Target, the mRNA-degrading endonuclease RelE of the RelBE toxin-antitoxin system from Stackebrandtia albiflava: MVRFAVRFTGSAARTRDDLPGPARRALDDLVERLASDPFLGGAPAEAAAEHSATFGRGGVLEYAVHTRLTTVSVIRIVYMG

Starting antibody Fv: VH: EVQLQESGAELMKPGASVKISCKATGYTFTEYILEWIKQRPGHSLEWIGEINLPQGKIYYNEKVKGKVTFTADASSNTAYMQLSSLTSEDSAVYYCARWSQENTYWGQGTTLTVSS VL: DIELTQSPATLSVTPGDSVSLSCRASQSVIDFLHWYQQKSHESPRLLIKYAEELQSGIPSRFSGSGSGTDFTLSINSVETEDFGVYFCQQLIEVPHTFGGGTKLDIK

Predicted structure:
């Protein structure tokens, strides 16, 4: 299984860095899952497609999967505490 | 240190074929994407395609389908691009480049001149 | 194919000026856009990854911004070594097209 690089856009990185500890740990766990399987057990998409996943209590991660570049780009993090 | 050494300049006649090489050193050849880019004098860069060695796949720009063939030899860490049925429109500098999340390293370019 | 339109085609400036170069995509590329610098008779050099990420070893006077379809490369206080041609490239889909380039000339 090819491991994906997970990167954060500038605004997503700022939100990540401001997360409280429990939310950040839950995010880090999701990031590791995405690195191992960016489709989280679902069917692979053909091209860079937009996805979402939840983490912790009230966290939503919006991301794109670019299979040809083995890259997940986190576009937005929404956290509602 | 990552280095890509391309083969030397070529002067070819129309209708011929040419094979340009790109020898890679300083990294594990089979772990990275290697791209080919064309640049005609005074023009922008044109993505020709790539050898995605980690996935074992080759992707071509549709505009060069049938013109270009990519191959690679892992034992010599060398990638090849063959151009067939050469015309004056193939006269350009051809770059190989190694893409990664951290950087793109470029070869020095191979100048191809196709002249009657 | 995704078209990238760069403007202006040529920009003449005096060292010390600050400049902005535009790259506009025909459809969204999210942030899958890189910027390259090419000096005369040299291979291109990666400046900016993913719209905004400054490449290691590139001076901090370079910065990138934008997402979706509109992107900007900015150079704060241009130095003499900055003259050359700047290209944007999208990587969201094949073919990974390049813009037509912006030539930065000394005035």
């Amino acid at each position: 299984m090819v491991r994906f690089a997970v990167r954060f856009t500038g605004s997503a990185a700022r939100t990540r860095d401001d997360l409280p500890g429990p939310a950040r740990r839950a995010l880090d766990d999701l990031v590791e899952r995405l690195a191992s399987d960016p489709f989280l057990g679902g069917a692979p998409a053909e091209a860079a497609a937009e996805h979402s996943a939840t983490f912790g209590r009230g966290g939503v991660l919006e991301y794109a999967v670019h299979t040809r570049l083995t890259t997940v780009s986190v576009i937005r993090i929404v956290y509602m505490g | 240190e990552v280095q890509l050494q391309e083969s030397g300049a070529e002067l070819m006649k129309p209708g011929a074929s040419v094979k340009i090489s790109c020898k890679a050193t300083g990294y594990t050849f089979t772990e990275y994407i290697l791209e080919w880019i064309k640049q005609r004098p005074g023009h922008s860069l044109e993505w020709i395609g790539e050898i995605n060695l980690p996935q074992g796949k080759i992707y071509y720009n549709e505009k060069v389908k049938g013109k270009v063939t990519f191959t690679a030899d892992a034992s010599s860490n060398t990638a090849y691009m063959q151009l067939s049925s050469l015309t004056s429109e193939d006269s350009a500098v051809y770059y190989c480049a190694r893409w990664s999340q951290e950087n793109t390293y470029w070869g020095q370019g191979t100048t191809l001149t196709v002249s009657s | 194919d995704i078209e990238l339109t760069q403007s202006p085609a040529t920009l003449s400036v005096t060292p010390g000026d600050s400049v902005s170069l535009s790259c506009r995509a025909s459809q969204s590329v999210i942030d899958f856009l890189h910027w390259y610098q090419q000096k005369s008779h040299e291979s291109p050099r990666l400046l900016i990854k993913y719209a905004e990420e400054l490449q290691s070893g590139i001076p901090s006077r370079f910065s990138g911004s934008g997402s979706g379809t509109d992107f900007t490369l900015s150079i704060n206080s241009v130095e003499t070594e900055d003259f050359g041609v700047y290209f944007c490239q999208q990587l969201i889909e094949v073919p990974h097209t390049f813009g037509g380039g912006t030539k930065l000339d000394i005035k």

Binder residues are labelled HC (heavy chain) or LC (light chain) and numbered sequentially along each chain; unprefixed residues belong to the target. Structures and binding outcomes all come from computation, with no measurements made.

The site combines a short helical segment, T67 to L69, with strands bearing A5, R7, H66, T71, S73 and I75. In the starting design, HC Y59 and LC V94 lie against R68, while HC W99, LC F32 and LC L91 surround L69. HC N52 and HC Q55 hydrogen-bond to the backbone of this segment. R7 forms salt bridges with LC D31 and LC E53 and rests against LC Y50.

## Candidate 1: LC H96F

With LC H96F, predicted binding is reduced. The CDR-L3 histidine makes only marginal contact with R68 and L69, and the phenylalanine variant cannot be placed reliably on the target. The larger ring may fit poorly here, although no contacts are available to confirm this. The starting design is retained.

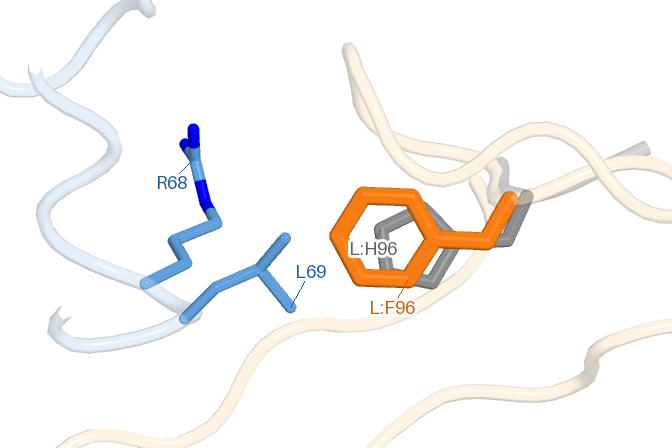
LC H96F is shown near R68 and L69, with the old side chain gray, the new one orange and target residues blue. Throughout, dashed lines are the polar contacts of just the one model drawn; some don't hold up in repeat predictions, and the text doesn't count them.

## Candidate 2: HC W99F

HC W99F is predicted to be deleterious. The CDR-H3 tryptophan provides a broad surface against L69, whereas phenylalanine leaves the binding geometry uncertain. The replacement is shorter and has no polar group, and either difference could matter. It is discarded.

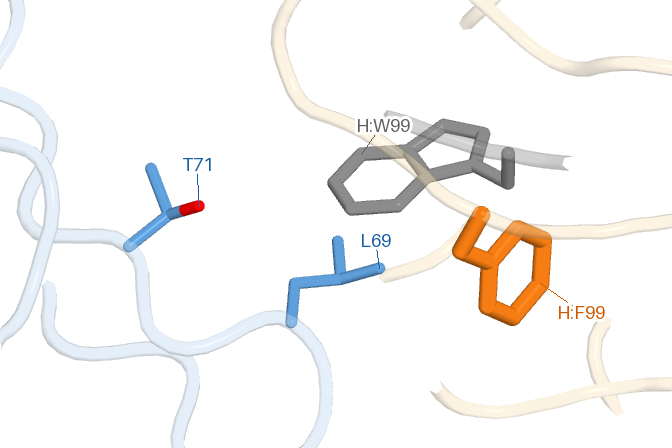
HC W99F is shown with target L69 and T71.

## Candidate 3: HC Q101L

The substitution HC Q101L is favored by the calculation. In CDR-H3, the glutamine contacts A5 and hydrogen-bonds to T71 and the L69 backbone. Leucine gives up these interactions and makes nonpolar contact with T71. A possible explanation is that the hydrogen bonds do little to repay the cost of removing water from the amide. This candidate becomes the best design so far.

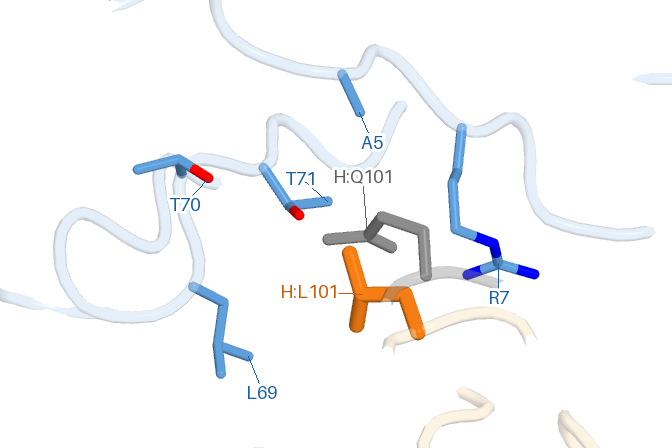
HC Q101L is shown among target A5, R7, L69, T70 and T71.

## Candidate 4: HC N103T

HC N103T leaves predicted binding essentially unchanged. Neither asparagine nor threonine at this CDR-H3 position has a persistent target contact, consistent with a neutral exchange of small polar residues. The substitution is not adopted.

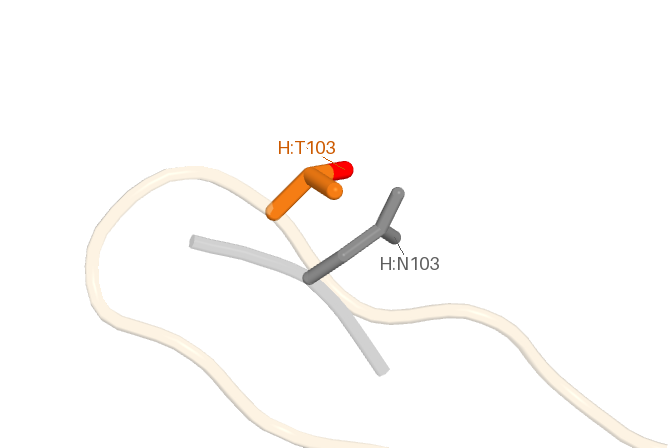
HC N103T is shown, with no target residue close enough to draw.

## Candidate 5: HC I33V

With HC I33V, the modelled interaction gets much weaker. The CDR-H1 isoleucine only grazes R68, yet shortening it by one carbon leaves no dependable model of the complex. So little direct contact does not explain the loss; the side chain may instead support neighboring binder residues. Isoleucine is retained.

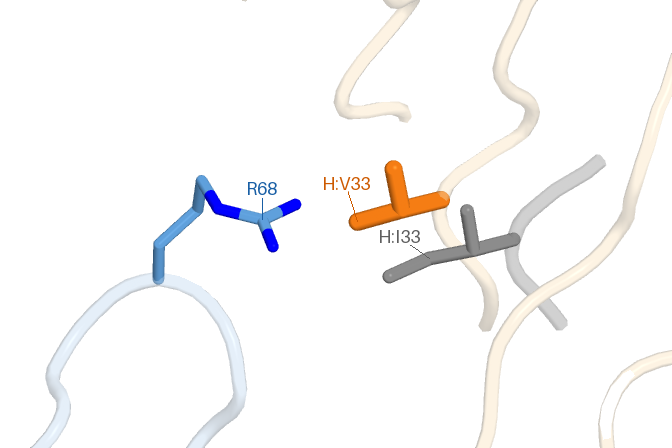
HC I33V is shown beside target R68.

## Candidate 6: LC L91N

For LC L91N, the predicted effect is positive. In the best design so far, this CDR-L3 leucine only brushes R68 and L69. The asparagine hydrogen-bonds to R68 through its own backbone. Elsewhere, HC L101 gains contact with R7, and LC E52 hydrogen-bonds to the G10 backbone. Because the new bond does not use the asparagine side chain, the benefit may come from a small adjustment of the loop and interface. LC L91N is carried forward with HC Q101L.

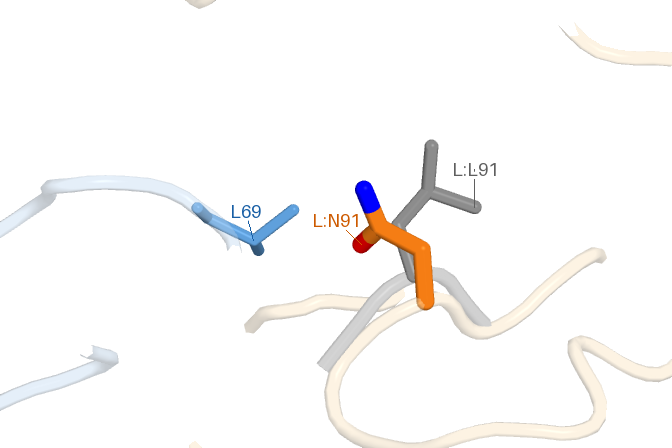
LC L91N is shown beside target L69.

## Candidate 7: LC D31Q and LC Y50G

Combining LC D31Q with LC Y50G sharply reduces predicted binding. LC D31 in CDR-L1 forms a salt bridge with R7 and contacts T9, while LC Y50 in CDR-L2 lies against R7. The variant has no reliable bound arrangement. Removing both a complementary charge and an aromatic surface plausibly leaves R7 poorly accommodated, but this candidate cannot separate their contributions. Neither change is kept.

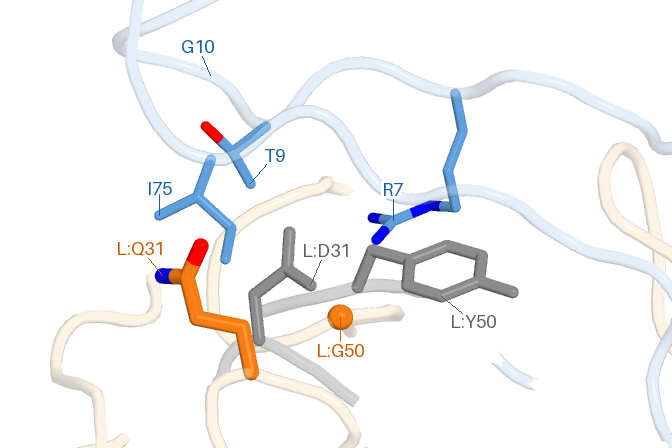
LC D31Q and LC Y50G are shown with target R7, T9, G10 and I75.

## Candidate 8: HC E31D

HC E31D is predicted to be neutral. This CDR-H1 substitution shortens the side chain while preserving its negative charge, and neither residue engages the target consistently. The best design so far stands.

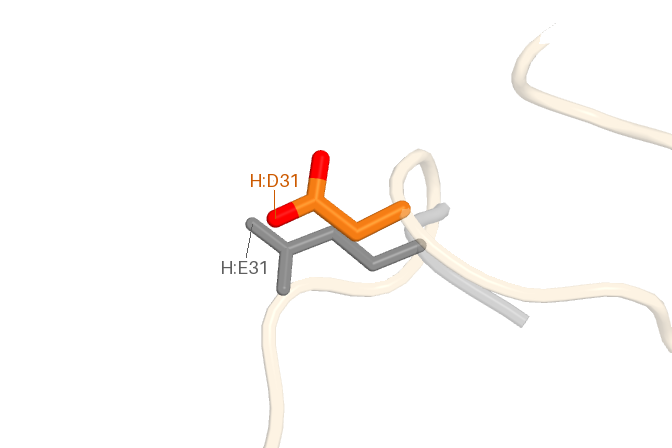
HC E31D is shown, with no target residue within drawing range.

## Candidate 9: LC Y50D and LC V94D

The pair LC Y50D and LC V94D is strongly disfavored by the calculation. The original tyrosine lies against R7, and the CDR-L3 valine against R68. Aspartates could in principle pair with these arginines, but the resulting complex is too uncertain to assign contacts. Added charge apparently cannot replace the lost packing, although either substitution could dominate. Both are discarded.

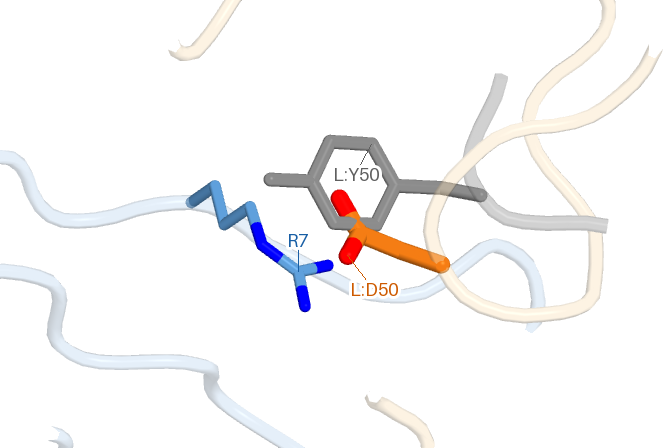
LC Y50D is shown beside target R7.

## Candidate 10: LC E53S and LC V94N

With LC E53S and LC V94N together, the predicted effect is negative. The CDR-L2 glutamate forms a salt bridge with R7, whereas serine makes no lasting target contact. Asparagine preserves the valine's contact with R68, and HC L101 regains contact with T71. The lost salt bridge is a plausible cause, but the more polar residue against R68 may also contribute. The pair is not adopted.

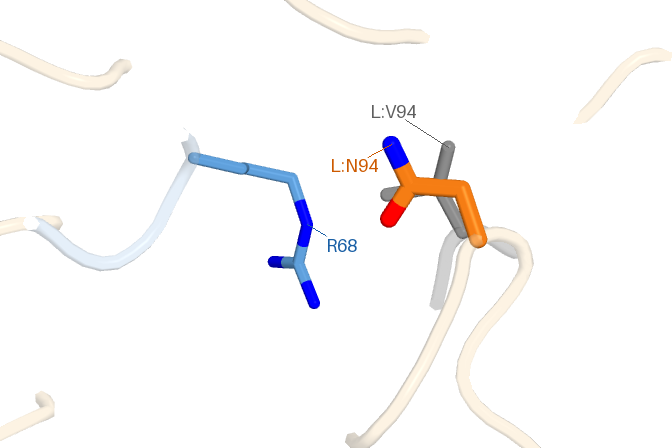
LC V94N is shown beside target R68.

## Candidate 11: HC W99Y and HC N103T

When HC W99Y and HC N103T are combined, predicted binding is improved. Tyrosine maintains the aromatic contact with L69, and HC position 103 still has no consistent target partner. Since HC N103T alone is neutral in an earlier background, tyrosine is the likelier source of the gain. Its hydroxyl supplies a polar group that phenylalanine lacks, though the contacts do not explain its advantage over tryptophan. Both substitutions enter the best design so far.

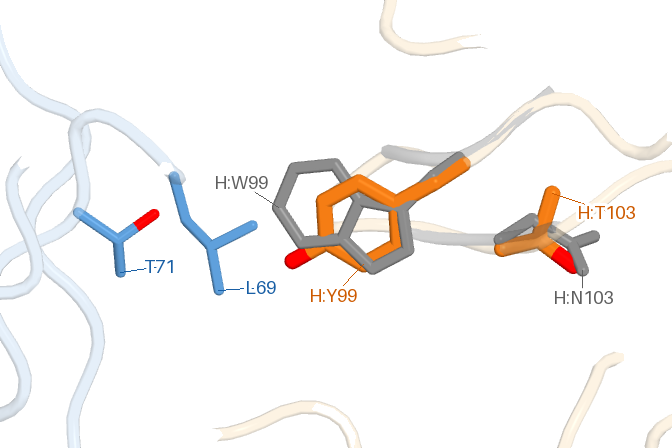
HC W99Y and HC N103T are shown with target L69 and T71.

## Candidate 12: LC Y50G

LC Y50G alone makes the modelled interaction much weaker. The tyrosine's packing against R7 dwindles to a faint contact with glycine. Aromatic rings offer arginine a broad, electron-rich surface, and its removal probably accounts for the loss. This substitution could therefore explain candidate 7 without any penalty from LC D31Q. Tyrosine is retained.

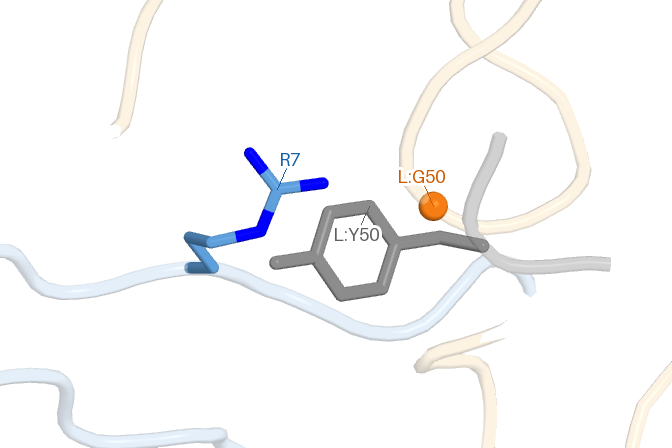
LC Y50G is shown beside target R7.

## Candidate 13: LC Y50I

LC Y50I is predicted to be strongly deleterious. Isoleucine loses the contact with R7 and only skims T9, and the binder shifts on the target. HC I33 gains packing with L69, and HC L101 with H66 and L69. However, LC D31 loses its R7 salt bridge and T9 contact, and LC F32 separates from L69. Hydrophobic bulk thus appears insufficient to replace the ring, which may help orient the binder. The candidate is discarded.

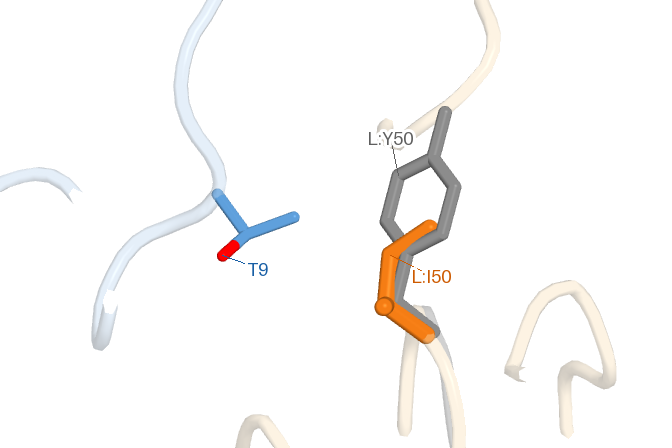
LC Y50I is shown near target T9, with the old binder superposed on the new pose.

## Candidate 14: HC I33L and HC Q55E

Together, HC I33L and HC Q55E greatly reduce predicted binding. Leucine, like isoleucine, sits at the fringe of R68 and L69. In CDR-H2, HC Q55 hydrogen-bonds to the T67 backbone and lies against R68, whereas glutamate retains only a tenuous contact with T67. Glutamate cannot donate a side-chain hydrogen bond to a backbone carbonyl, which may explain that loss. Neither substitution is kept.

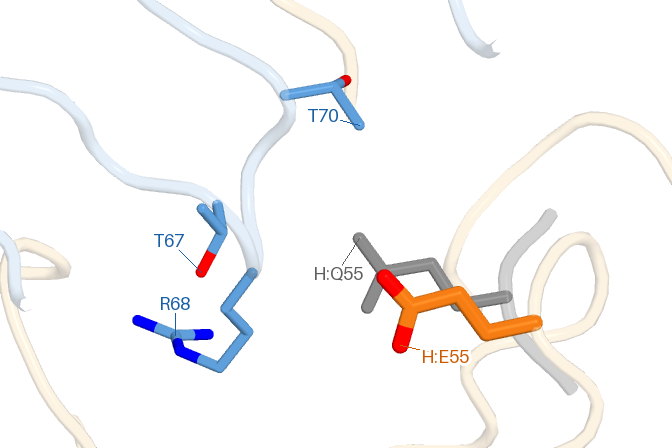
HC Q55E is shown with target T67, R68 and T70.

## Candidate 15: HC I33L

On its own, HC I33L is disfavored by the calculation. Light contact with L69 remains, while that with R68 disappears. The two side chains are isomers, so shape probably matters here. The penalty is smaller than in candidate 14, indicating an additional cost from HC Q55E in that pair. The best design so far is unchanged.

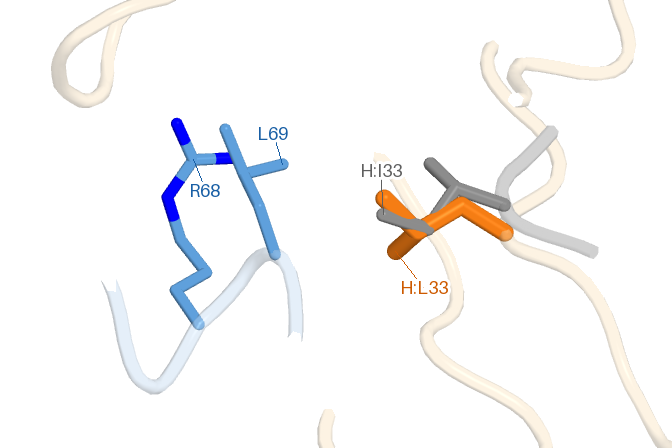
HC I33L is shown with target R68 and L69.

## Candidate 16: LC H96L

With LC H96L, the modelled interaction gets stronger. In the current background, histidine both hydrogen-bonds to R68 and lies against it, while leucine makes only slight contact. The contacts therefore do not account for the gain. Given the earlier phenylalanine result, an aliphatic side chain may fit this space better than a ring. LC H96L is carried forward.

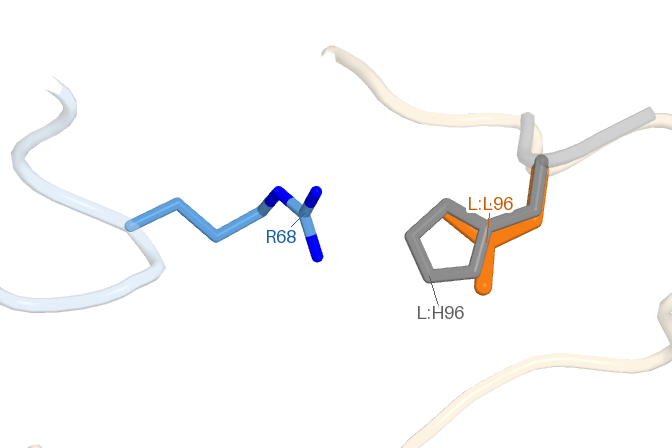
LC H96L is shown beside target R68.

## Candidate 17: HC I33G

For HC I33G, the predicted effect is strongly negative. Glycine loses the peripheral contacts with R68 and L69, and HC Q55 loses a hydrogen bond to T70. This indirect change supports the inference that HC I33 helps position other interface residues, a role that valine and leucine also seem to fill less well. Isoleucine stays.

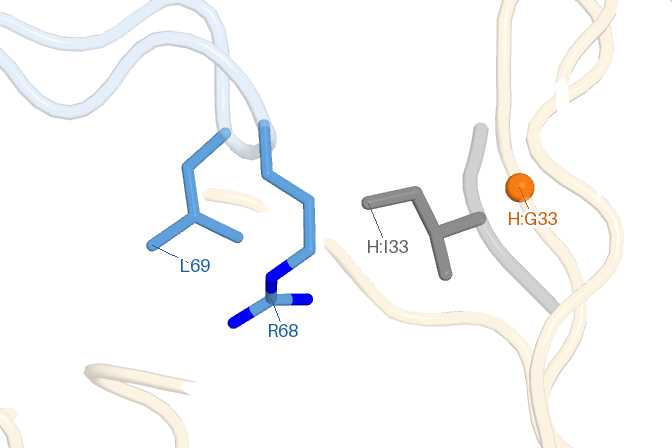
HC I33G is shown with target R68 and L69.

## Candidate 18: HC E31D and LC L96V

With HC E31D and LC L96V, predicted binding is about the same. HC position 31 still does not engage the target, and valine keeps the leucine's marginal contact with R68. Either aliphatic residue appears acceptable at LC position 96. The pair is not adopted.

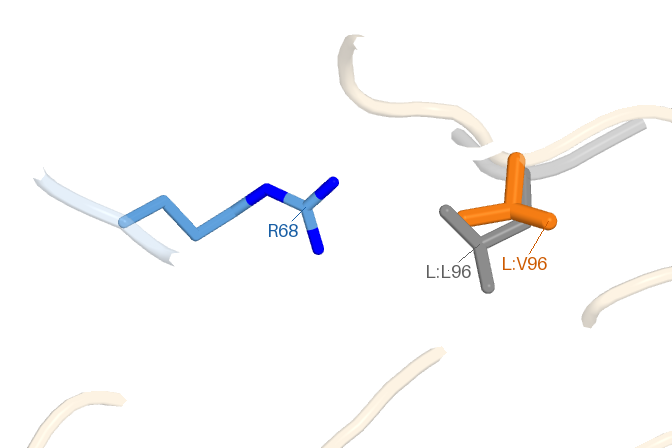
LC L96V is shown beside target R68.

## Final design

Candidate 16 is the best overall, carrying HC W99Y, HC Q101L, HC N103T, LC L91N and LC H96L. Its predicted binding is greatly improved over the start, and its interface is modelled with confidence.

Final sequence: VH: EVQLQESGAELMKPGASVKISCKATGYTFTEYILEWIKQRPGHSLEWIGEINLPQGKIYYNEKVKGKVTFTADASSNTAYMQLSSLTSEDSAVYYCARYSLETTYWGQGTTLTVSS VL: DIELTQSPATLSVTPGDSVSLSCRASQSVIDFLHWYQQKSHESPRLLIKYAEELQSGIPSRFSGSGSGTDFTLSINSVETEDFGVYFCQQNIEVPLTFGGGTKLDIK

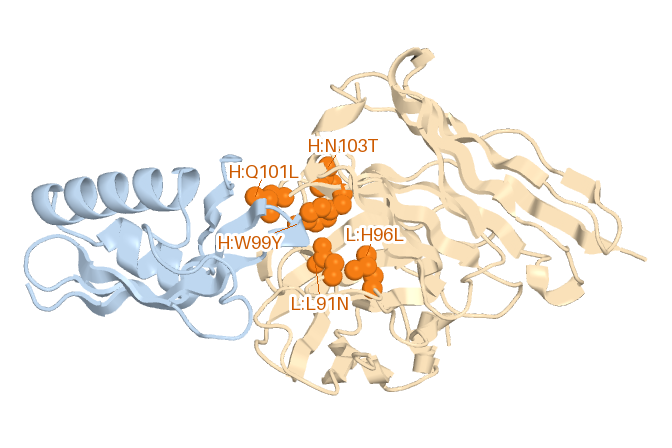
The final complex is shown with the target pale blue, the binder pale orange and side chains that differ from the start as orange spheres.

## What the predictions favor

The modelled interface centers on R68, L69 and R7. R68 pairs with acidic HC E50, lies against HC Q55, HC Y59 and LC V94, and hydrogen-bonds to the LC N91 backbone. The amides of HC N52 and HC Q55 engage the R68 and T67 backbones, respectively, with HC Q55 also bonding to T70. L69 is covered by aromatic HC Y99 and LC F32, while LC I92 and LC I30 provide nonpolar contacts with H66 and I75. At R7, the predictions favor the ring of LC Y50 alongside acidic LC D31.

Residues with little direct contact also matter: the calculation prefers isoleucine at HC 33, leucine over glutamine at HC 101, and leucine or valine at LC 96. Conservative changes at HC 31 and HC 103 appear neutral. It disfavors replacing LC Y50 or HC I33, and placing phenylalanine at HC 99 or LC 96. Changes to LC D31, LC E53, LC V94 and HC Q55 occur only in disfavored pairs, so the evidence for preserving them is less direct. Even beside the target's arginines, the predictions give no support for trading aromatic, nonpolar or amide contacts for additional negative charge.